# A helical minibinder against GABARAP

The target was gamma-aminobutyric acid receptor-associated protein (GABARAP), a ubiquitin-like protein involved in autophagy.

Target sequence: MQNTFTADAVWNDKEMKWEYKDEHPFEKRRAEGEKIRKKYPDRVPVIVEKAPKARVGDLDKKKYLVPSDLTVGQFYFLIRKRIHLRPEDALFFFVNNVIPPTSATMGSLYQEHHEEDFFLYIAYSDESVYGA

Starting binder, 63 residues: QTIEELAIEVIEEISSSKKSTEFLIEKISEAEKLAEDGSPEKIEILVILLEVVIDHFTKDWNQ

A model of the two together, with the target as the first chain:
């Protein structure tokens, strides 16, 4: 049996395939994101998923409601622990294919990069180049 | 104040009716300062505090 290589598979090699978006239609995500932002204005909803081709552990829990004043660096500590990284292992976050500064707050990152569904999406990888 | 005492304060705040976000973030920042010496034991407690706080805020998000 020979695999048929589709244009979708080739064309999307470098793009993030978010499981959360596959599992939840846009209108449901937008309604949820808008509601949670109104209910908890000092918290931001975040989805965290593994980048394509990343050689790191899977994350059991991908959905977080994070205080706006938490720094990216503080959130980084949590994610490293949850994917069971050793202290010497590299990990990088990507937001819109850019590595955010660790000193930024999650709130400022959300304000700049949230999607139209009111979620912030973060990919993680063991490599410093997204989609490599 | 020890990082273990900070952990107790965080757990007590989460259990209380007040549940101040500002208080919890302040305690995380204090724990981060105490762990600046790189002690593995302090870093482990810091990560536990982060887990507890984030899970607390996230659990309100049930659908």
């Amino acid at each position: 049996m020979q695999n048929t290589f589709t244009a979708d598979a080739v064309w999307n090699d470098k793009e993030m395939k978010w499981e959360y978006k596959d599992e939840h239609p846009f209108e449901k995500r937008r309604a949820e994101g808008e509601k949670i932002r109104k209910k908890y204005p000092d918290r931001v909803p975040v989805i965290v998923e593994k980048a394509p081709k990343a050689r790191v552990g899977d994350l059991d829990k991908k959905k977080y409601l994070v205080p706006s004043d938490l720094t990216v660096g503080q959130f980084y500590f949590l994610i490293r622990k949850r994917i069971h990284l050793r202290p010497e292992d590299a990990l990088f976050f990507f937001v819109n294919n850019v590595i955010p500064p660790t000193s930024a707050t999650m709130g400022s990152l959300y304000q700049e990069h949230h999607e139209e569904d009111f979620f912030l999406y973060i990919a993680y990888s063991d490599e410093s180049v997204y989609g490599a | 104040q020890t990082i273990e005492e900070l952990a107790i304060e965080v757990i007590e705040e989460i259990s209380s009716s007040k549940k101040s976000t500002e208080f919890l973030i302040e305690k995380i920042s204090e724990a981060e300062k105490l762990a600046e010496d790189g002690s593995p034991e302090k870093i482990e407690i810091l990560v536990i505090l982060l887990e507890v706080v984030i899970d607390h805020f996230t659990k309100d998000w049930n659908q």

The starting binder met the target with its second and third helices. Helix 2 ran past target Asp42, Pro67, Leu70 and Gln74. Helix 3 lay across target Phe77 and Leu78, paired acidic side chains with nearby basic ones, and ended with binder Trp61 against target Ile36, Tyr64 and Leu65.

All structures and binding outcomes here came from a structure prediction model, and none was measured in an experiment. Each round altered the current lead, initially the starting design, and was compared with it. Substitutions always refer to the binder.

## Helix 3 and the target strand

Round 1 combined Ile54His with Thr58Ile and came out far behind in the prediction. Binder Ile54 had rested against target Leu70 and Leu78, while Thr58 had touched target Tyr64 and hydrogen-bonded to the backbone of Leu65. The variant could not be placed reliably. A polar ring among leucines or the missing hydroxyl could each have been responsible.

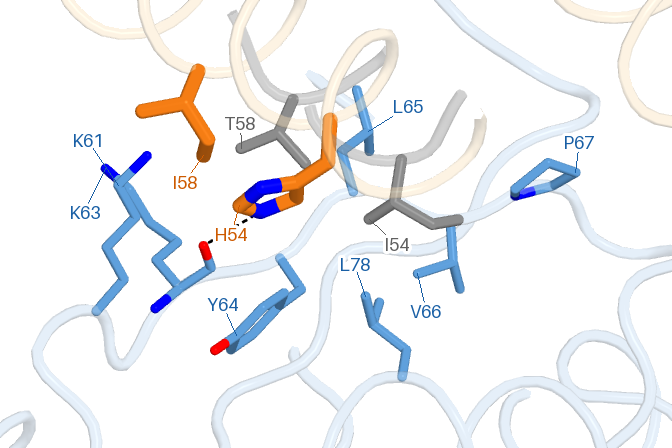
Ile54His and Thr58Ile near target Tyr64, Leu65 and Leu78, with old side chains in gray, new ones in orange and target residues in blue. Only one of the repeated predictions is pictured each time, with dashes for its possible hydrogen bonds; the text counts only contacts that most of the models share.

In round 2, Phe57Leu was favored by the calculation and became the current lead. Leucine kept the contacts with target Arg43 and Pro67, including the backbone hydrogen bond to Arg43, and binder Thr21 gained packing against target Asp42 and Arg43. The smaller side chain may have let helix 2 settle closer.

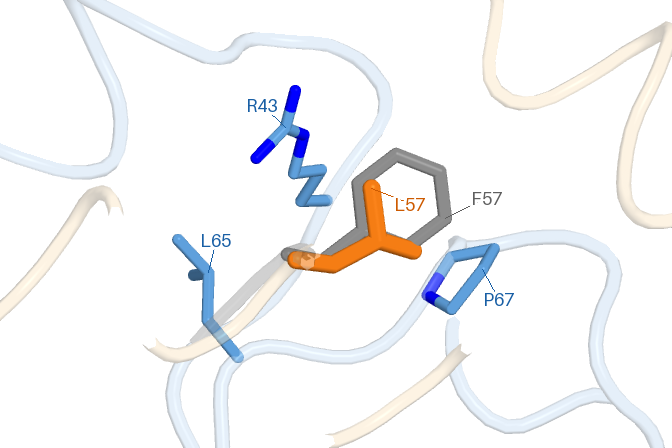
Phe57Leu beside target Arg43, Leu65 and Pro67.

## Around target Leu70 and Gln74

Round 3, Ile28Val with Glu32Gln, was disfavored by the calculation and dropped. Glutamine preserved the hydrogen bond to target Gln74, but the shorter valine no longer reached that residue and only grazed target Leu70. Binder Thr21 also lost its hydrogen bond to target Asp42. Helix 2 seemed less well seated, though neither substitution could be blamed individually.

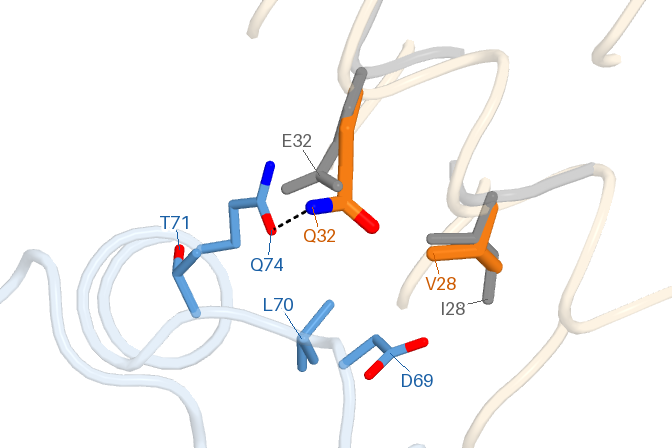
Ile28Val and Glu32Gln near target Leu70 and Gln74, with the old binder laid onto the new pose.

Thr58Val, in round 4, came out behind in the prediction. Valine resembles threonine in shape but lacks its hydroxyl, so the hydrogen bond to the backbone of target Leu65 disappeared. The pose shifted: valine reached target Val66, Phe75 and Leu78, binder Thr21 left target Asp42 and Arg43, and binder Glu22 approached the like-charged target Asp69. The added hydrophobic contact apparently could not replace a bond that positioned the helix.

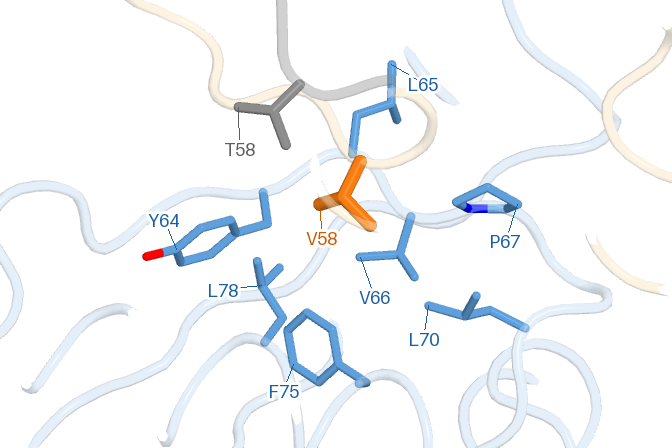
Thr58Val among target Tyr64, Leu65, Val66 and Leu78, with the old binder laid onto the new pose.

Round 5 tried Leu50Ile, which came out ahead in the prediction and was carried forward. Both isomers lay against target Gln74 and Phe77, but binder Ile54, one turn along, now gained contacts with target Leu70 and Phe75. Moving the branch point may have improved the fit of the surrounding helix.

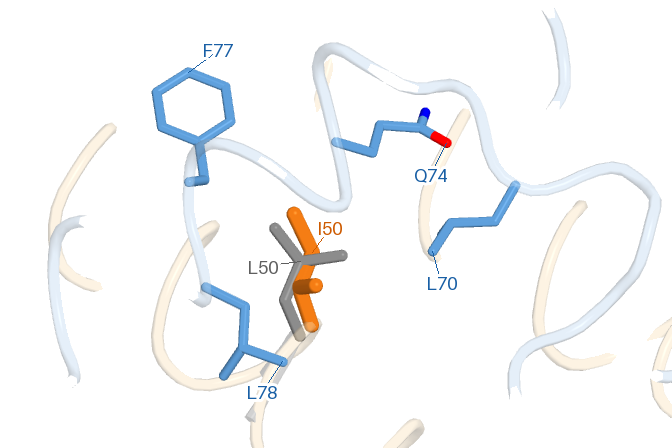
Leu50Ile beside target Gln74 and Phe77.

The calculation strongly disfavored round 6, Ile28His with Ile50His. Both isoleucines had leaned on target Gln74, and Ile50 also on Phe77. With two polar rings in their place, the model found no dependable binding arrangement, perhaps because histidine is costly to bury without hydrogen-bond partners.

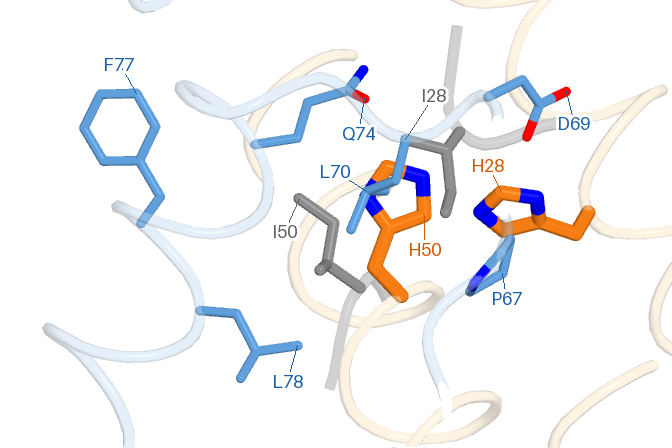
Ile28His and Ile50His near target Leu70, Gln74 and Phe77.

## Target Phe77 and its neighbours

In round 7, Val47Ile fell behind the current lead in the prediction. Either side chain touched target Phe77 and Lys81, so the extra carbon brought no new partner, and the contacts did not explain the loss.

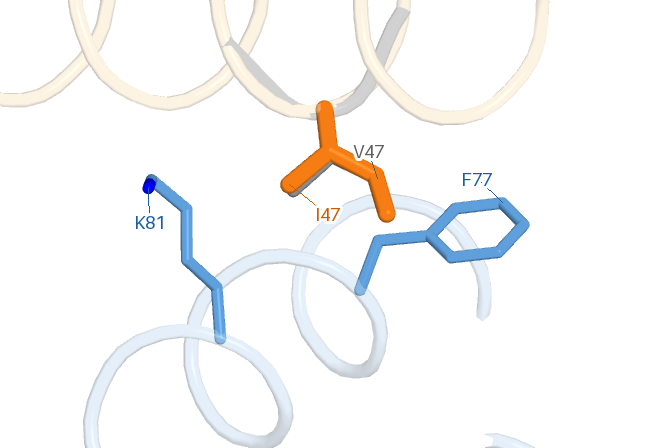
Val47Ile beside target Phe77 and Lys81.

Round 8 tested Ile28His alone, and it was heavily disfavored by the calculation. Where isoleucine had met target Gln74, histidine left the whole complex uncertain. This substitution was therefore enough to produce a setback like that of round 6, leaving the effect of Ile50His unknown. Position 28 seemed to need a nonpolar side chain.

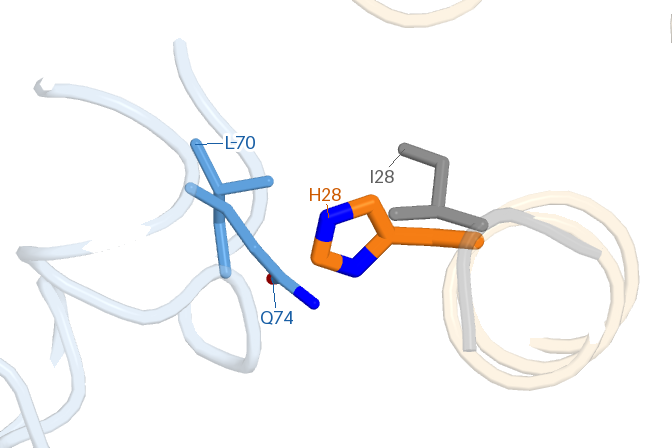
Ile28His near target Leu70 and Gln74, with the variant laid onto the earlier design's pose.

Round 9 paired Ile43Phe with Ile54Val, came out ahead in the prediction and supplied the next lead. Binder Ile43 had only brushed target Phe77, whereas phenylalanine lay against it. Valine at 54 kept target Leu78 but gave up Val66, Leu70 and Phe75. The aromatic contact may have outweighed that loss, or the smaller valine may have eased crowding; the round could not separate them.

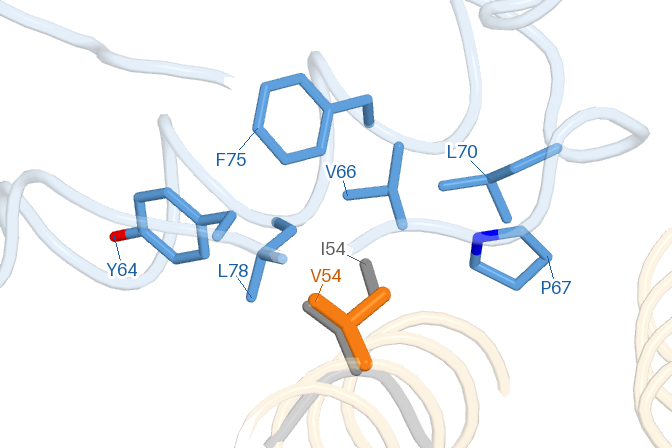
Ile54Val among target Val66, Leu70, Phe75 and Leu78.

## The charged flanks of helix 3

Asp55Gln and Leu57Trp, together in round 10, landed far behind in the prediction. Neutral glutamine lost the salt bridge to target Arg82. Tryptophan still touched target Arg43 and Pro67, but the backbone hydrogen bond to Arg43 was gone. Both the lost charge and the added bulk were plausible causes.

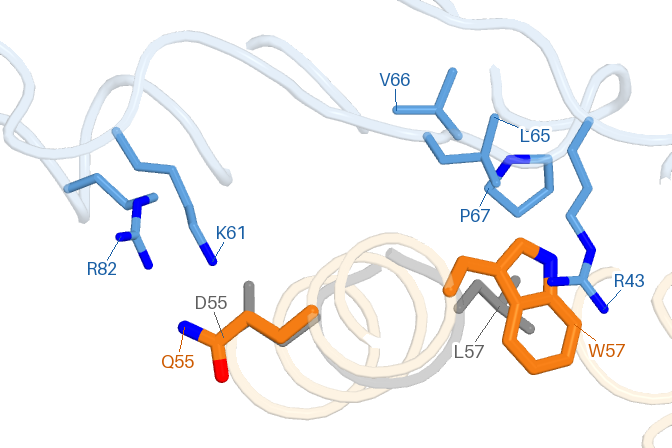
Asp55Gln and Leu57Trp near target Arg43, Pro67 and Arg82.

Round 11 brought Ile28Gln and Asp60Val, which the calculation disfavored by a wide margin. No trustworthy complex emerged. Binder Asp60 had touched target Tyr40 and formed a salt bridge with Arg43, which valine cannot do. Glutamine also put a polar group at position 28, where histidine had already fared badly.

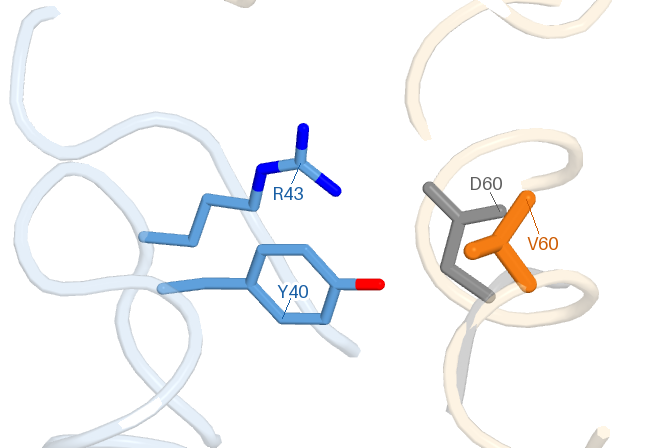
Asp60Val beside target Tyr40 and Arg43.

In round 12, Glu51Gln with Thr58Tyr came out far behind in the prediction. Glutamine stayed against target Leu78 and Lys81 but lost the salt bridges to Lys81 and Arg82. Tyrosine spread over target Lys61, Lys63 and Tyr64 without bonding to the Leu65 backbone. A new salt bridge from binder Glu44 to target Lys81 evidently did not compensate.

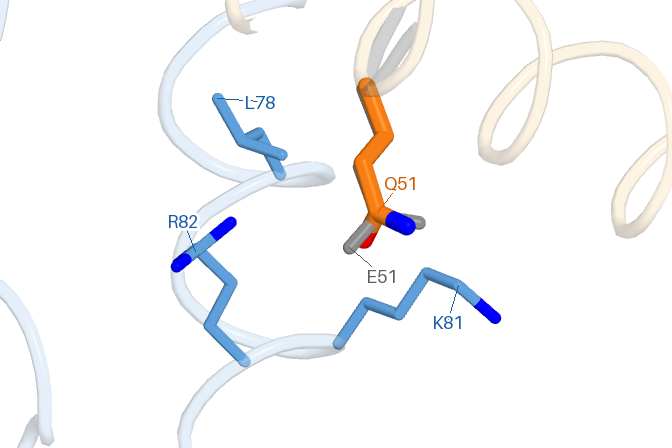
Glu51Gln beside target Leu78, Lys81 and Arg82.

Round 13, Val47Met with Glu51Asp, was also strongly disfavored by the calculation, and its placement was unreliable. Aspartate kept the charge but may have been too short to cover target Leu78 and reach Lys81 and Arg82. Methionine, meanwhile, may have crowded the spot where valine had met target Phe77.

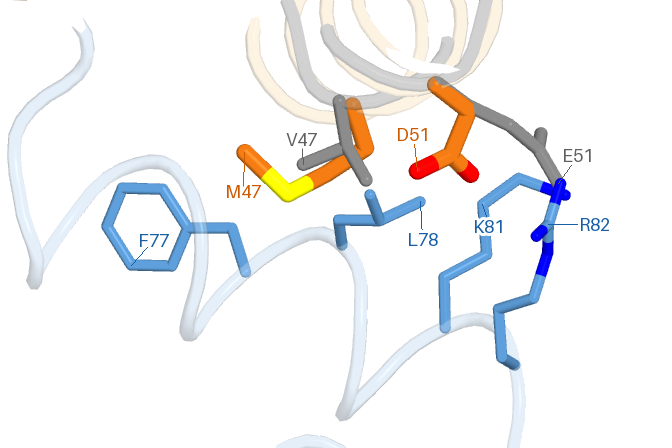
Val47Met and Glu51Asp near target Phe77, Lys81 and Arg82, with the variant laid onto the earlier design's pose.

## The pocket at target Ile36 and the interface rim

Round 14 combined Lys19Asn with Trp61Met; the pair was favored by the calculation and kept. Loop position 19 only skimmed target Arg43 in either form, though asparagine removed a positive charge near it. Methionine retained target Ile36, Lys63, Tyr64 and Leu65, giving up tryptophan's contacts with Pro45 and Phe119 and its hydrogen bond to target Glu32. Binder Thr21 gained target Pro67, and binder Thr58 gained target Lys61. A flexible side chain may have seated the helix better, but the credit belonged to the pair.

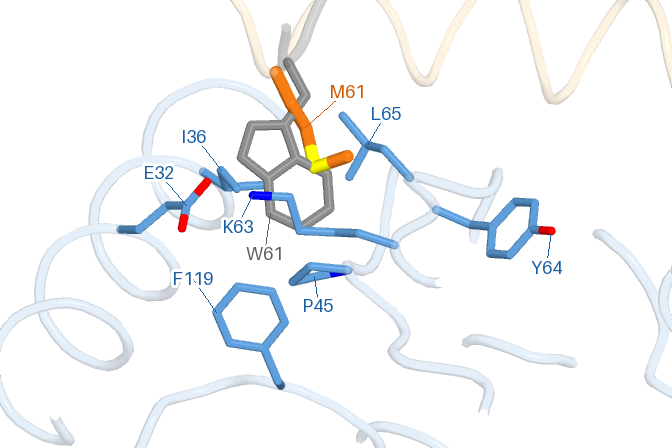
Trp61Met among target Glu32, Ile36, Tyr64 and Leu65.

Pro40Lys, in round 15, came out about level in the prediction and was not adopted. Neither side chain made lasting contact with the target, and a new touch between binder Leu46 and target Phe77 brought no clear benefit.

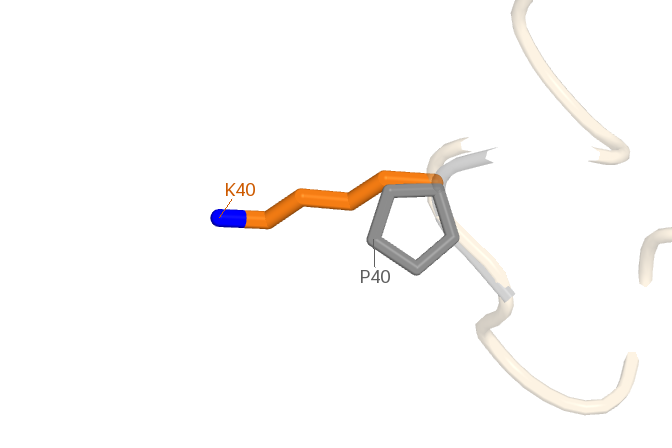
Pro40Lys, with no target residue close enough to be drawn.

Round 16, Glu32His with Met61Gln, trailed far behind in the prediction and gave no credible docking position. Binder Glu32 had hydrogen-bonded to target Gln74, and Met61 had nestled against target Ile36 and Leu65. A polar amide probably suited that oily pocket poorly, although the histidine could also have contributed.

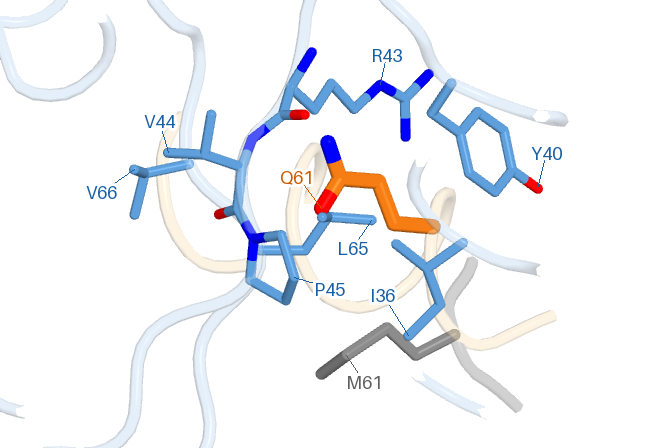
Met61Gln near target Ile36, Pro45 and Leu65, with the variant laid onto the earlier design's pose.

In round 17, Ile25Val with His56Glu came out ahead in the prediction and became the current lead. Valine kept the contacts with target Pro67, Asp69 and Leu70, while position 56 had no steady partner before or after. Binder Ser29 gained a hydrogen bond to target Gln74, and binder Leu46 and Ile50 gained contact with target Phe77. This suggested a closer fit, without showing which substitution produced it.

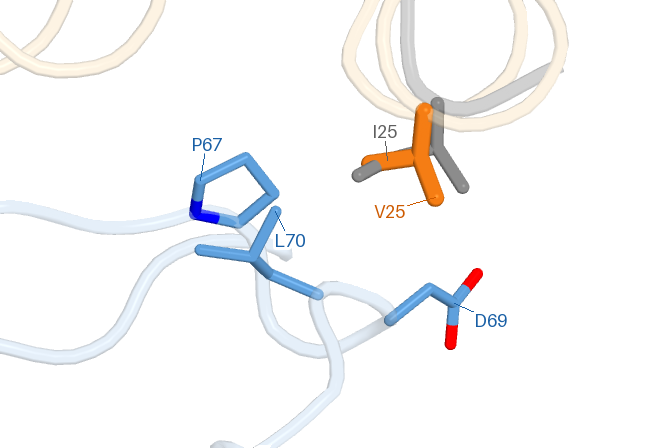
Ile25Val beside target Pro67, Asp69 and Leu70.

Round 18 tried Asp60Ala, which left the prediction essentially unchanged, so the lead stayed. Alanine still touched target Tyr40 but lost the salt bridge to Arg43. That bridge appeared dispensable, pointing to Ile28Gln as the likelier problem in round 11, although valine at 60 was never tested alone.

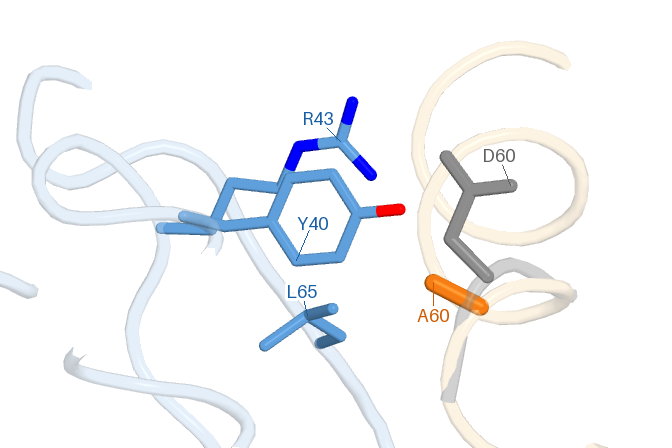
Asp60Ala near target Tyr40, Arg43 and Leu65.

## What the target wants from a binder

The best design came from round 17, with a confidently modelled interface and predicted binding far ahead of the starting design. It carried Lys19Asn, Ile25Val, Ile43Phe, Leu50Ile, Ile54Val, His56Glu, Phe57Leu and Trp61Met.

Final binder: QTIEELAIEVIEEISSSKNSTEFLVEKISEAEKLAEDGSPEKFEILVILIEVVVDELTKDMNQ

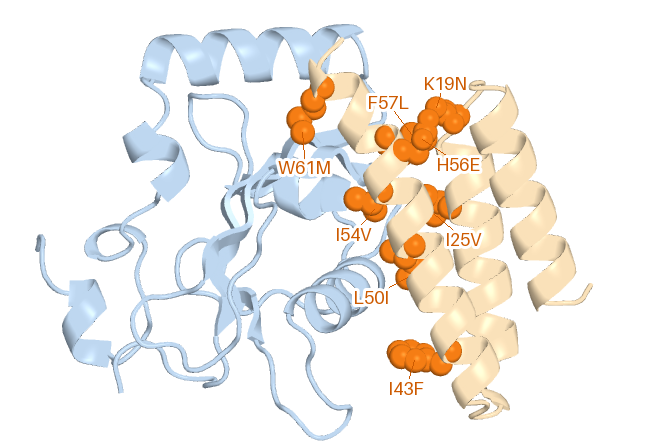
The final complex, with the target in pale blue, the binder in pale orange and side chains that differ from the start as orange spheres.

The predictions favored a nonpolar binding face of mostly moderate-sized side chains: binder Val25 by target Pro67, Ile28 by target Gln74, Val47 and Ile50 by target Phe77, and Leu57 by target Arg43 and Pro67. Phe43 against target Phe77, Val54 against target Leu78 and Met61 in the target's Ile36 pocket also belonged to favored designs, though each arrived with another substitution.

Among polar contacts, the clearest preference was for binder Thr58, whose hydroxyl bonded to the backbone of target Leu65. The predictions also supported keeping binder Glu51 and Asp55 opposite target Lys81 and Arg82, on evidence from paired substitutions only. Binder positions 40 and 60 tolerated lysine and alanine, respectively.

The calculations argued against histidine at binder position 28, a larger side chain at 47 and loss of the hydroxyl at 58. Less directly, they disfavored tryptophan at 57 and polar side chains at 54 or 61. Overall they favored a snug fit with well-placed hydrogen bonds over simply touching more of the target.